Scientist: An arginine stands at the edge of a patch of valine, alanine and leucine on our target, an ATPase from Oceanospirillaceae. The design facing it is a 92-residue minibinder.

The target sequence is: MSYATVKEVLDYSQKLHHQTAIMFEQLRDKTQRERVDMVMKMLAAHEEHQAATTAAIRDDTSTEVLSEWHQLQVQQLGDIVDDCRNCHDDLSADELTDLALKINDYLIALYEQLAAEASSSRSRELFKELSSMEKVQKVQAVRAALSANDW

The starting binder is: GEEEEEEEDKIRIDDDLLESLIDRIEELVHEFEVSVSSGSSSDSSDGITKEELKSYIAKLRKLVKRTNADPDTIEERQQKLDRLDEILDKFQ

Here is the predicted structure of the unmutated complex.
């Protein structure tokens, strides 16, 4: 268990999404299969959008909110970073997709915990918005993985 | 003699990903069930309808056969998908 500021949480979330997007794009260079390429392209775009949106929200959030400290489950954050760092070690497209879904689950749970603990309505709304956006991305990832028509 | 349907035409899916997708569809079916039972919008403004969920269950039934899972695991997954279909069929 450890403590992090809201800014640190958002910086980390943005980095996770950005790194995941890069990994999906790198897998496109390794595949000759058009169906896999299209799915990886879609997932990369979704991850980059989430990274950009998280960064925009962070940049629009007051310094007072960004400086709030929260007790986090450090183990989970650290584990996700280590998993992404190890992704350059030959993850398959399916394994990376599964990891992205797990990252979504973690961030949703984290943001909902932070919303429940928020000291102000402004912080609560921030985390609810972030949770909702991760849930939308989770649905989009499921759609991408299951949208193979006649593949 | 392994006469498995080789995926010249179809992509074999990773077993862990398949399990994650089934779990996610199960969650979405239960959220749909709660939403409809409480009198919320029957056409989810979040974009998942009964028709879409049934379509995904049908795709998952096909994907269940395209993993390296043993036959008992395949049967368990098919039974779960059957139960999710039954839940959705209650709502018309």
């Amino acid at each position: 268990m450890s403590y992090a500021t809201v800014k640190e949480v958002l910086d980390y979330s943005q980095k996770l999404h950005h790194q995941t997007a890069i990994m999906f794009e790198q897998l496109r260079d390794k595949t000759q299969r058009e169906r896999v390429d299209m799915v990886m392209k879609m997932l990369a775009a979704h991850e980059e959008h989430q990274a950009a949106t998280t960064a925009a929200i962070r940049d629009d959030t007051s310094t007072e909110v960004l400086s709030e400290w929260h007790q986090l489950q450090v183990q989970q954050l650290g584990d996700i970073v280590d998993d992404c760092r190890n992704c350059h070690d030959d993850l398959s497209a399916d394994e990376l997709t599964d990891l992205a879904l797990k990252i979504n689950d973690y961030l949703i749970a984290l943001y909902e915990q932070l919303a429940a603990e928020a000291s102000s309505s402004r912080s609560r709304e921030l985390f609810k918005e972030l949770s909702s956006m991760e849930k939308v991305q989770k649905v989009q990832a499921v759609r991408a993985a299951l949208s193979a028509n006649d593949w | 003699g392994e006469e498995e349907e080789e995926e010249e035409d179809k992509i074999r899916i990773d077993d862990d990903l398949l399990e994650s997708l089934i779990d996610r569809i199960e969650e979405l079916v239960h959220e749909f069930e709660v939403s409809v039972s409480s009198g919320s919008s029957s056409d989810s403004s979040d974009g998942i309808t009964k028709e879409e969920l049934k379509s995904y269950i049908a795709k998952l039934r096909k994907l269940v056969k395209r993993t390296n899972a043993d036959p008992d695991t395949i049967e368990e997954r098919q039974q779960k998908l059957d139960r999710l279909d039954e839940i959705l069929d209650k709502f018309q």

How do they meet?

Colleague: Every structure here, and every gain, loss or tie, is computed rather than measured. In the binder's first helix, Leu17 rests against target Asp94, Thr97 and Asp98, and Leu21 against target Val142, Ala145 and Leu146. In its second helix, Glu52 forms a salt bridge with that arginine, Arg143, while Tyr56 lies against target Arg143 and Leu146.

Scientist: With that as the reference, what does D16N/L17Y do?

Colleague: Predicted binding is much weaker. Binder Tyr17 keeps target Asp94 and Thr97 but trades Asp98 for Trp151, and binder position 16 loses its faint contact with Asp98. A bulky ring may fit less well than leucine, though the trial doesn't separate the mutations.

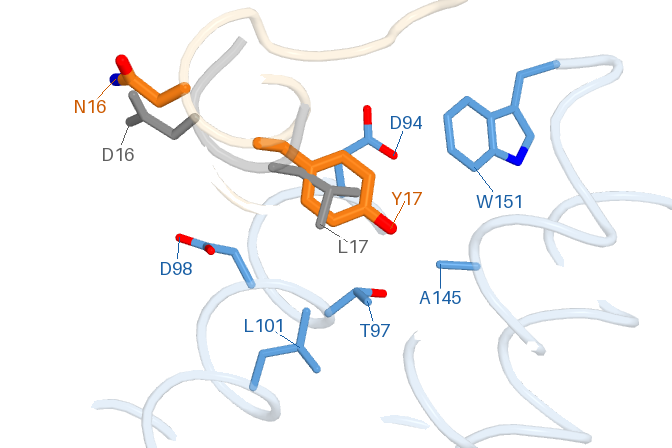
D16N/L17Y near target Asp94, Thr97, Asp98 and Trp151, with old side chains gray, new ones orange and target residues blue. These views use one predicted model apiece and draw its polar contacts as dashes; the text counts only contacts that most of the models share.

Scientist: What about L17F/E52Q/Y56L?

Colleague: It underperforms in silico. The binder shifts, and its Phe17 exchanges target Asp98 for Ala145. Neutral Gln52 gives up the salt bridge to target Arg143, while binder Leu56 reaches target Val139 and Val142 but leaves Leu146. Any of these losses could contribute.

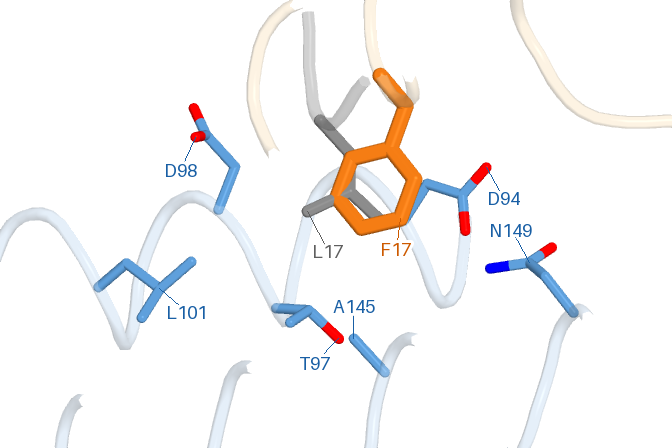
L17F among target Asp94, Thr97, Asp98 and Ala145.

Scientist: And D14L/D16N/I25V?

Colleague: That is expected to be a weaker binder. In a shifted pose, binder loop residue 14 loses its backbone hydrogen bond to target Asp94 and meets Arg35 and Val36, while binder Asn16 bonds to Asp94 instead. The binder's shorter Val25 no longer reaches target Leu146, so lost nonpolar packing may be part of the cost.

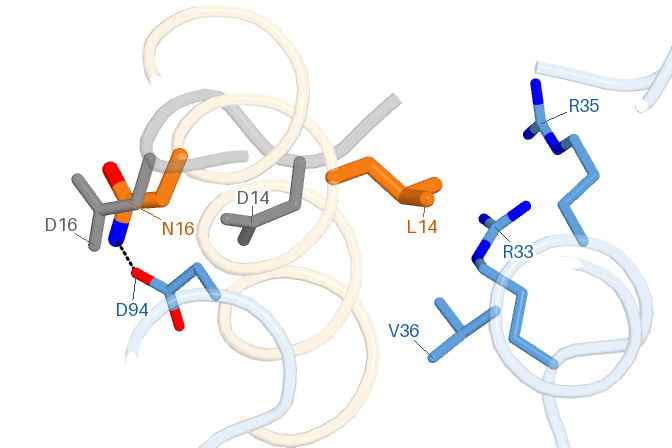
D14L/D16N near target Arg35, Val36 and Asp94, with the old binder laid onto the new pose.

Scientist: How does L17M/G47V fare?

Colleague: It is predicted to impair binding. Binder Met17 holds target Asp94 and Thr97 but drops Asp98. In a binder loop, Val47 loses the backbone hydrogen bond that glycine makes to target Arg143, perhaps because valine allows fewer backbone shapes.

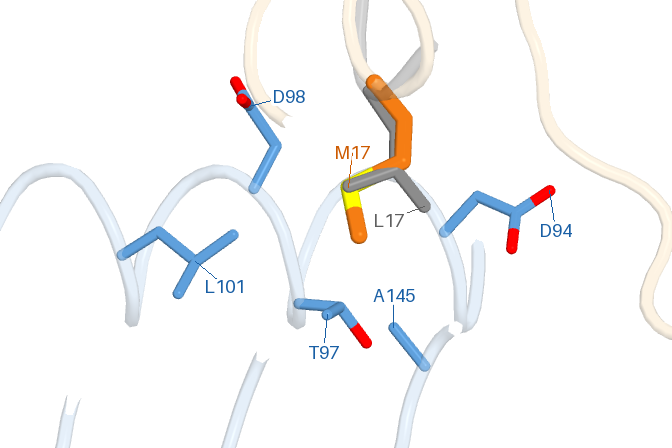
L17M beside target Asp94, Thr97 and Asp98.

Scientist: What happens with E6R/I13M, ahead of the first helix?

Colleague: Predicted binding is stronger, and this becomes the reference. Binder Ile13 only grazes target Asp94, whereas Met13 settles against target Arg35 and Trp151. The pose moves: binder Ile11 gains a backbone hydrogen bond to Arg35, and binder Asp14 leaves Asp94 for a salt bridge with target Arg33. Flexible methionine may favor this arrangement. Binder Arg6 has no lasting contact, but its charge reversal could matter too.

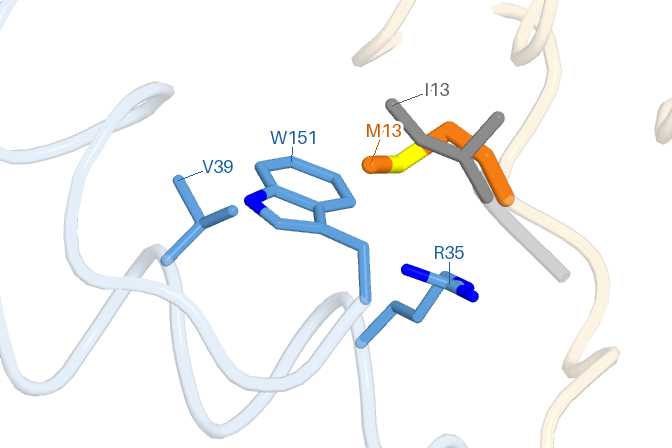
I13M near target Arg35, Val39 and Trp151, with the old binder laid onto the new pose.

Scientist: From there, what does L17I/E52Y/K59P give?

Colleague: It comes out far behind in the prediction, and the binder cannot be placed reliably. In the reference, binder Leu17 now sits against target Val36, Val39, Met40 and Thr97, Glu52 pairs with target Arg143, and Lys59 bonds to the backbone of target Leu146. Tyrosine removes a charge and proline tends to break helices, but these remain possible causes only.

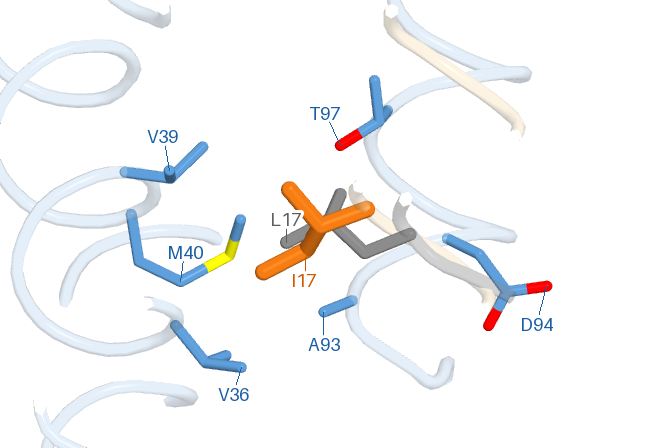
L17I near target Val36, Val39, Met40 and Thr97, with the variant laid onto the earlier design's pose.

Scientist: And L28I/Y56W?

Colleague: Predicted binding is about the same, so neither is kept. Binder Trp56 covers target Val142, Arg143 and Leu146 as tyrosine does, without the hydrogen bond to Ser147. Binder Ile28 retains target Val139 but loses Val142. The pose also shifts, and gains and losses may cancel.

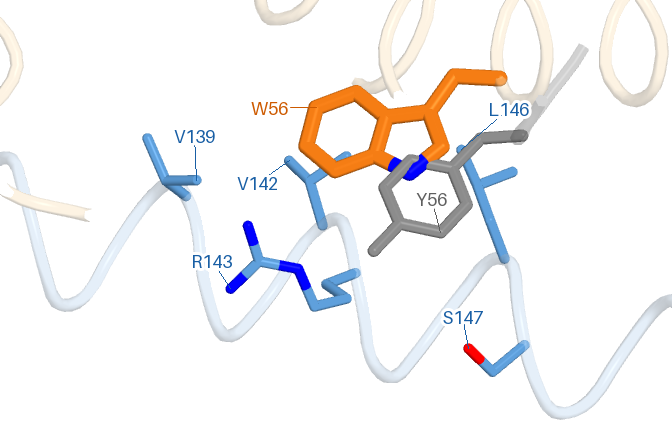
Y56W against target Val142, Arg143, Leu146 and Ser147.

Scientist: What comes of G47W/Y56Q?

Colleague: It underperforms by a wide margin in silico. Binder Trp47 finds new contacts on target Ser132, Lys135 and Val139. Binder Gln56 bonds to the Val139 backbone but loses target Arg143 and Ser147 as the pose moves. A polar amide may cover this largely nonpolar patch less well than a ring, though replacing the loop glycine could also hurt.

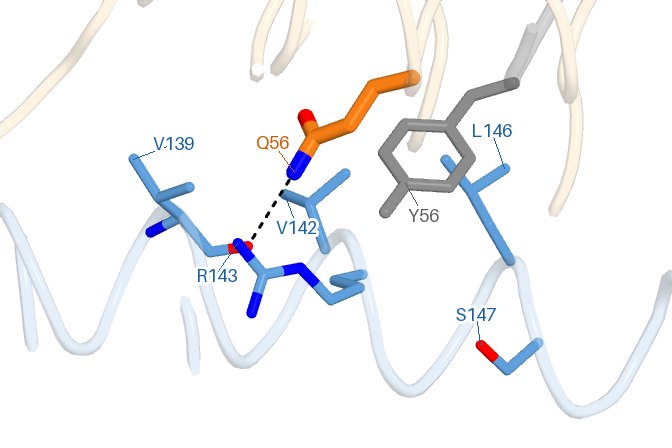
Y56Q beside target Val139, Val142, Arg143 and Leu146.

Scientist: How about I11Q/K59I/L63F?

Colleague: Predicted binding is weaker. The binder shifts, and its positions 11 and 59 lose their hydrogen bonds to target Arg35 and Leu146, respectively. Its Ile59 and Phe63 both leave target Trp151. All three new side chains merely skim the surface, apparently replacing little of what is lost.

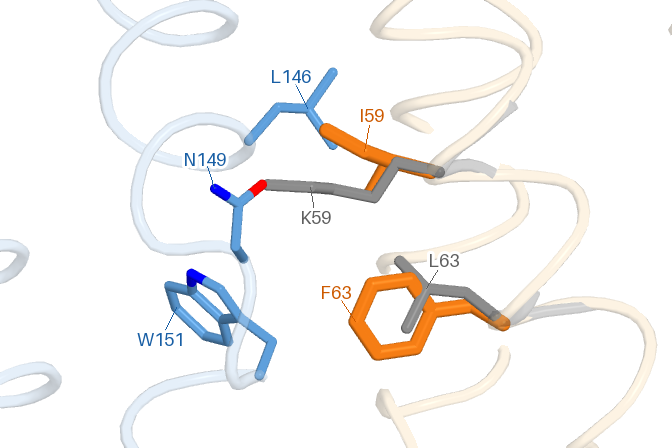
K59I/L63F near target Leu146, Asn149 and Trp151, with the old binder laid onto the new pose.

Scientist: What does the trial with R12T/R24A/T49S show?

Colleague: It outperforms the reference in silico, and all three mutations carry forward. Binder Arg24 bonds to the backbone of target Thr97 and leans on Leu101 and Val142, while Ala24 only brushes target Lys138 and Val142. Binder positions 12 and 49 make little or no contact either way, and the pose shifts to restore the binder Asp14 backbone bond to target Asp94. The contacts don't readily explain the gain.

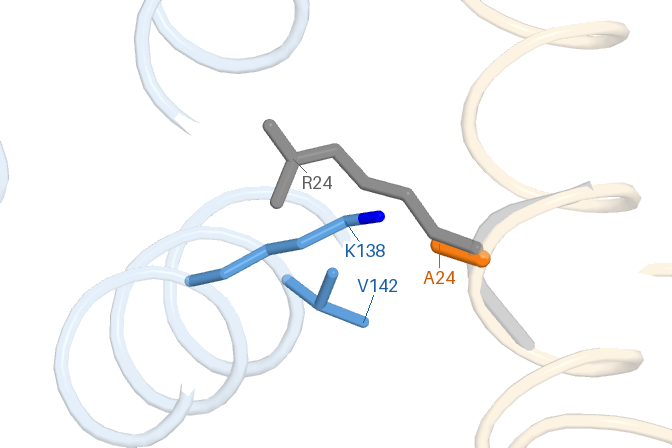
R24A near target Lys138 and Val142, with the old binder laid onto the new pose.

Scientist: And E8D/M13T/L17K?

Colleague: It is expected to be a far weaker binder, and no dependable pose emerges. In the reference, binder Glu8 and Met13 hardly engage, while Leu17 is back against target Asp94, Thr97 and Asp98. Lysine might seem suited to those aspartates, but partly burying a charge could cost more than pairing it repays.

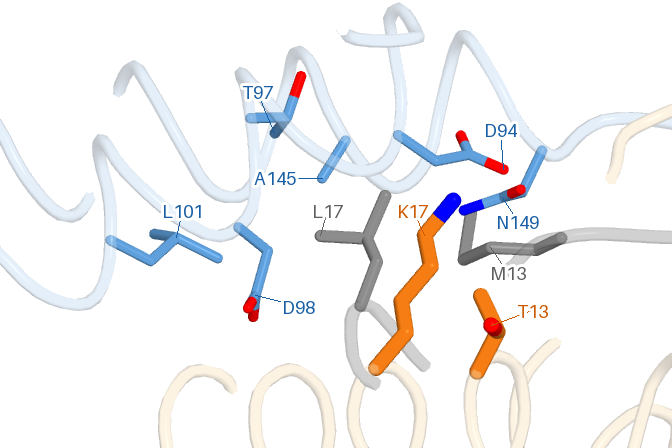
M13T/L17K with target Asp94, Thr97, Asp98 and Leu101.

Scientist: What about D46L/Y56W?

Colleague: This is predicted to improve binding and becomes the reference. Where binder Asp46 scarcely reaches target Val139, Leu46 nestles against both Val139 and Lys135. Binder Trp56 keeps target Arg143 and Leu146 and adds Val142, which tyrosine misses in this pose. Broader nonpolar coverage is a plausible reason. Y56W also appears in an earlier tie, so neither mutation can take the credit alone.

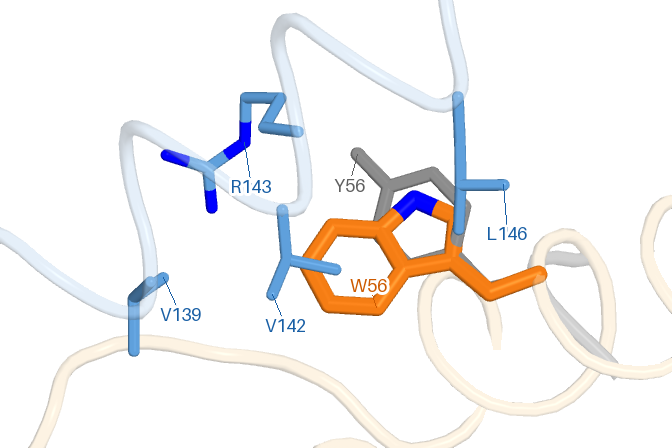
Y56W against target Val139, Val142, Arg143 and Leu146.

Scientist: How does E27D/S45E compare?

Colleague: It comes out roughly level in the prediction and isn't kept. Binder Asp27 preserves the salt bridge to target Lys138 and no longer sits close to the like-charged Asp105, with no evident benefit. Binder position 45 has no stable contact before or after.

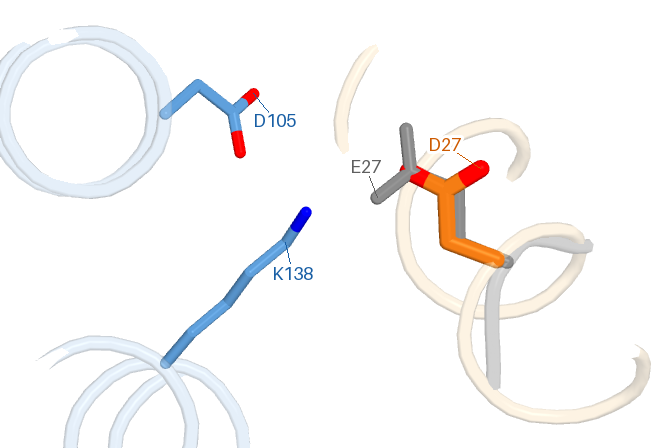
E27D with target Asp105 and Lys138.

Scientist: And D14S/S38Q?

Colleague: Predicted binding is essentially unchanged, so the reference stays. Binder Ser14 keeps the backbone hydrogen bond to target Asp94 while removing a negative charge near Glu95. That bond needs no acidic side chain, which may explain the tolerance. Binder position 38 remains out of contact.

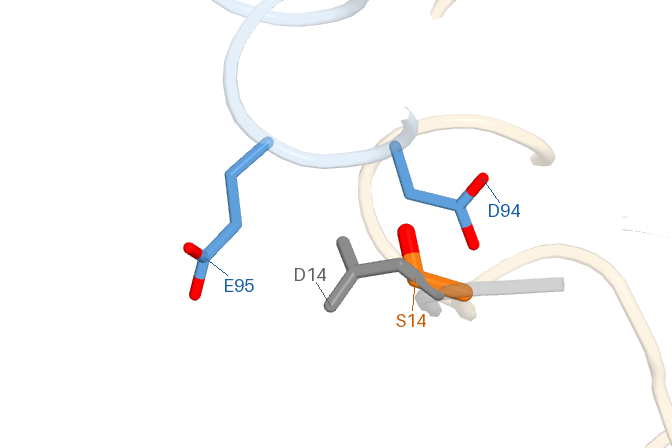
D14S beside target Asp94 and Glu95.

Scientist: What does K10R/I11F do?

Colleague: It about matches the reference in silico and is left aside. Binder Arg10 loses lysine's contact with target Arg33, and binder position 11 swaps a glancing touch on target Asn149 for one on Asp150. This stretch of loop seems to contribute little in this pose.

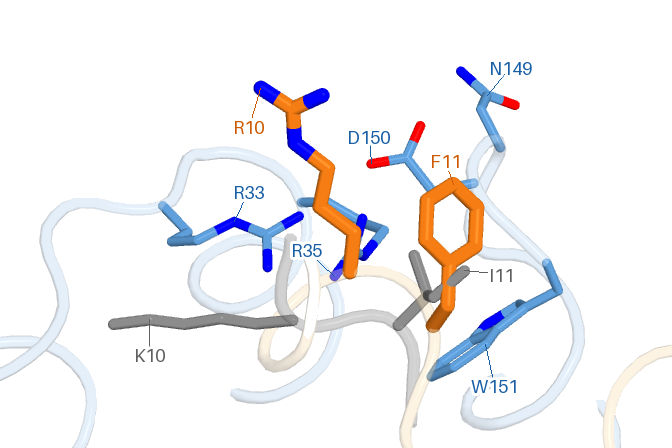
K10R/I11F near target Arg33, Asn149 and Asp150.

Scientist: And M13Q/I25M/L63E?

Colleague: It is predicted to impair binding greatly. Binder Gln13 and Glu63 gain contacts with target Glu95 and Trp151, respectively, but binder Met25 loses isoleucine's close fit on target Val142, and the binder Asp14 backbone bond to target Asp94 disappears. Looser packing may contribute, as may a charge where leucine could be supporting the binder's own fold.

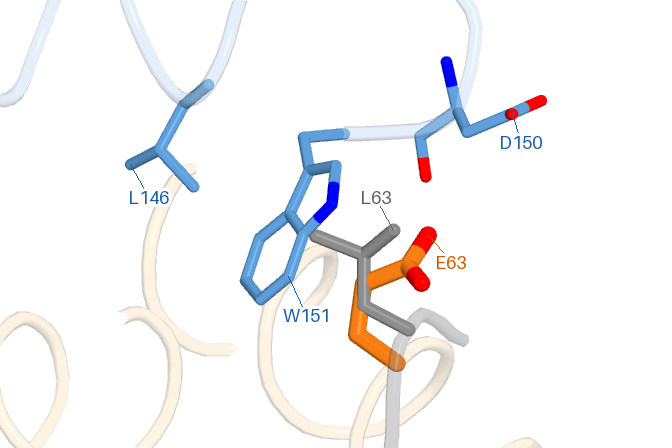
L63E near target Leu146, Asp150 and Trp151.

Scientist: Which design is best overall?

Colleague: The one carrying E6R/R12T/I13M/R24A/D46L/T49S/Y56W. Its predicted binding is far stronger than the starting design's, and its interface is modelled with confidence.

Its sequence is: GEEEEREEDKITMDDDLLESLIDAIEELVHEFEVSVSSGSSSDSSLGISKEELKSWIAKLRKLVKRTNADPDTIEERQQKLDRLDEILDKFQ

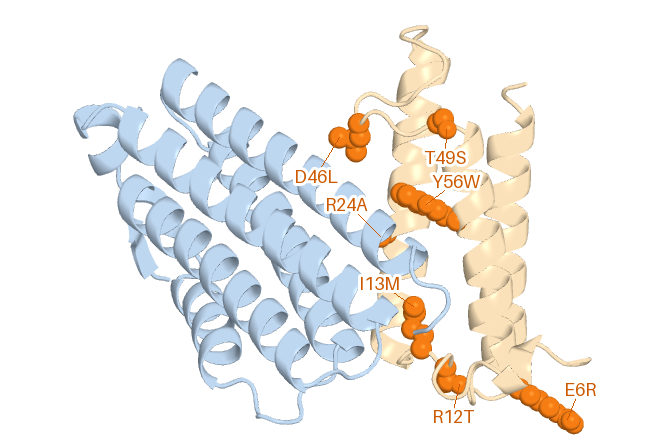
The whole final complex, with the target pale blue, the binder pale orange and side chains that differ from the start as orange spheres.

Scientist: So what does this target want from a binder?

Colleague: The predictions favor nonpolar coverage of the target helix bearing Val139, Val142, Ala145 and Leu146. The binder supplies it with Leu21, Ile25 and Leu28, a loop leucine at 46 and an aromatic ring at 56. They also favor leucine at binder position 17, against target Asp94, Thr97 and Asp98. Every variant replacing it falls behind, though always alongside other mutations.

Around that core, the favored design pairs acidic binder residues 27 and 52 with target Lys138 and Arg143. Binder Ser20 hydrogen-bonds to target Asp98, and position 14, as aspartate or serine, makes a backbone bond to target Asp94. Alanine suffices at binder position 24.

With the same caution about grouped mutations, the predictions argue against rings or lysine at binder position 17, replacing Ile25 or Gly47, neutralizing Glu52, removing the ring at 56, and putting proline in the second helix.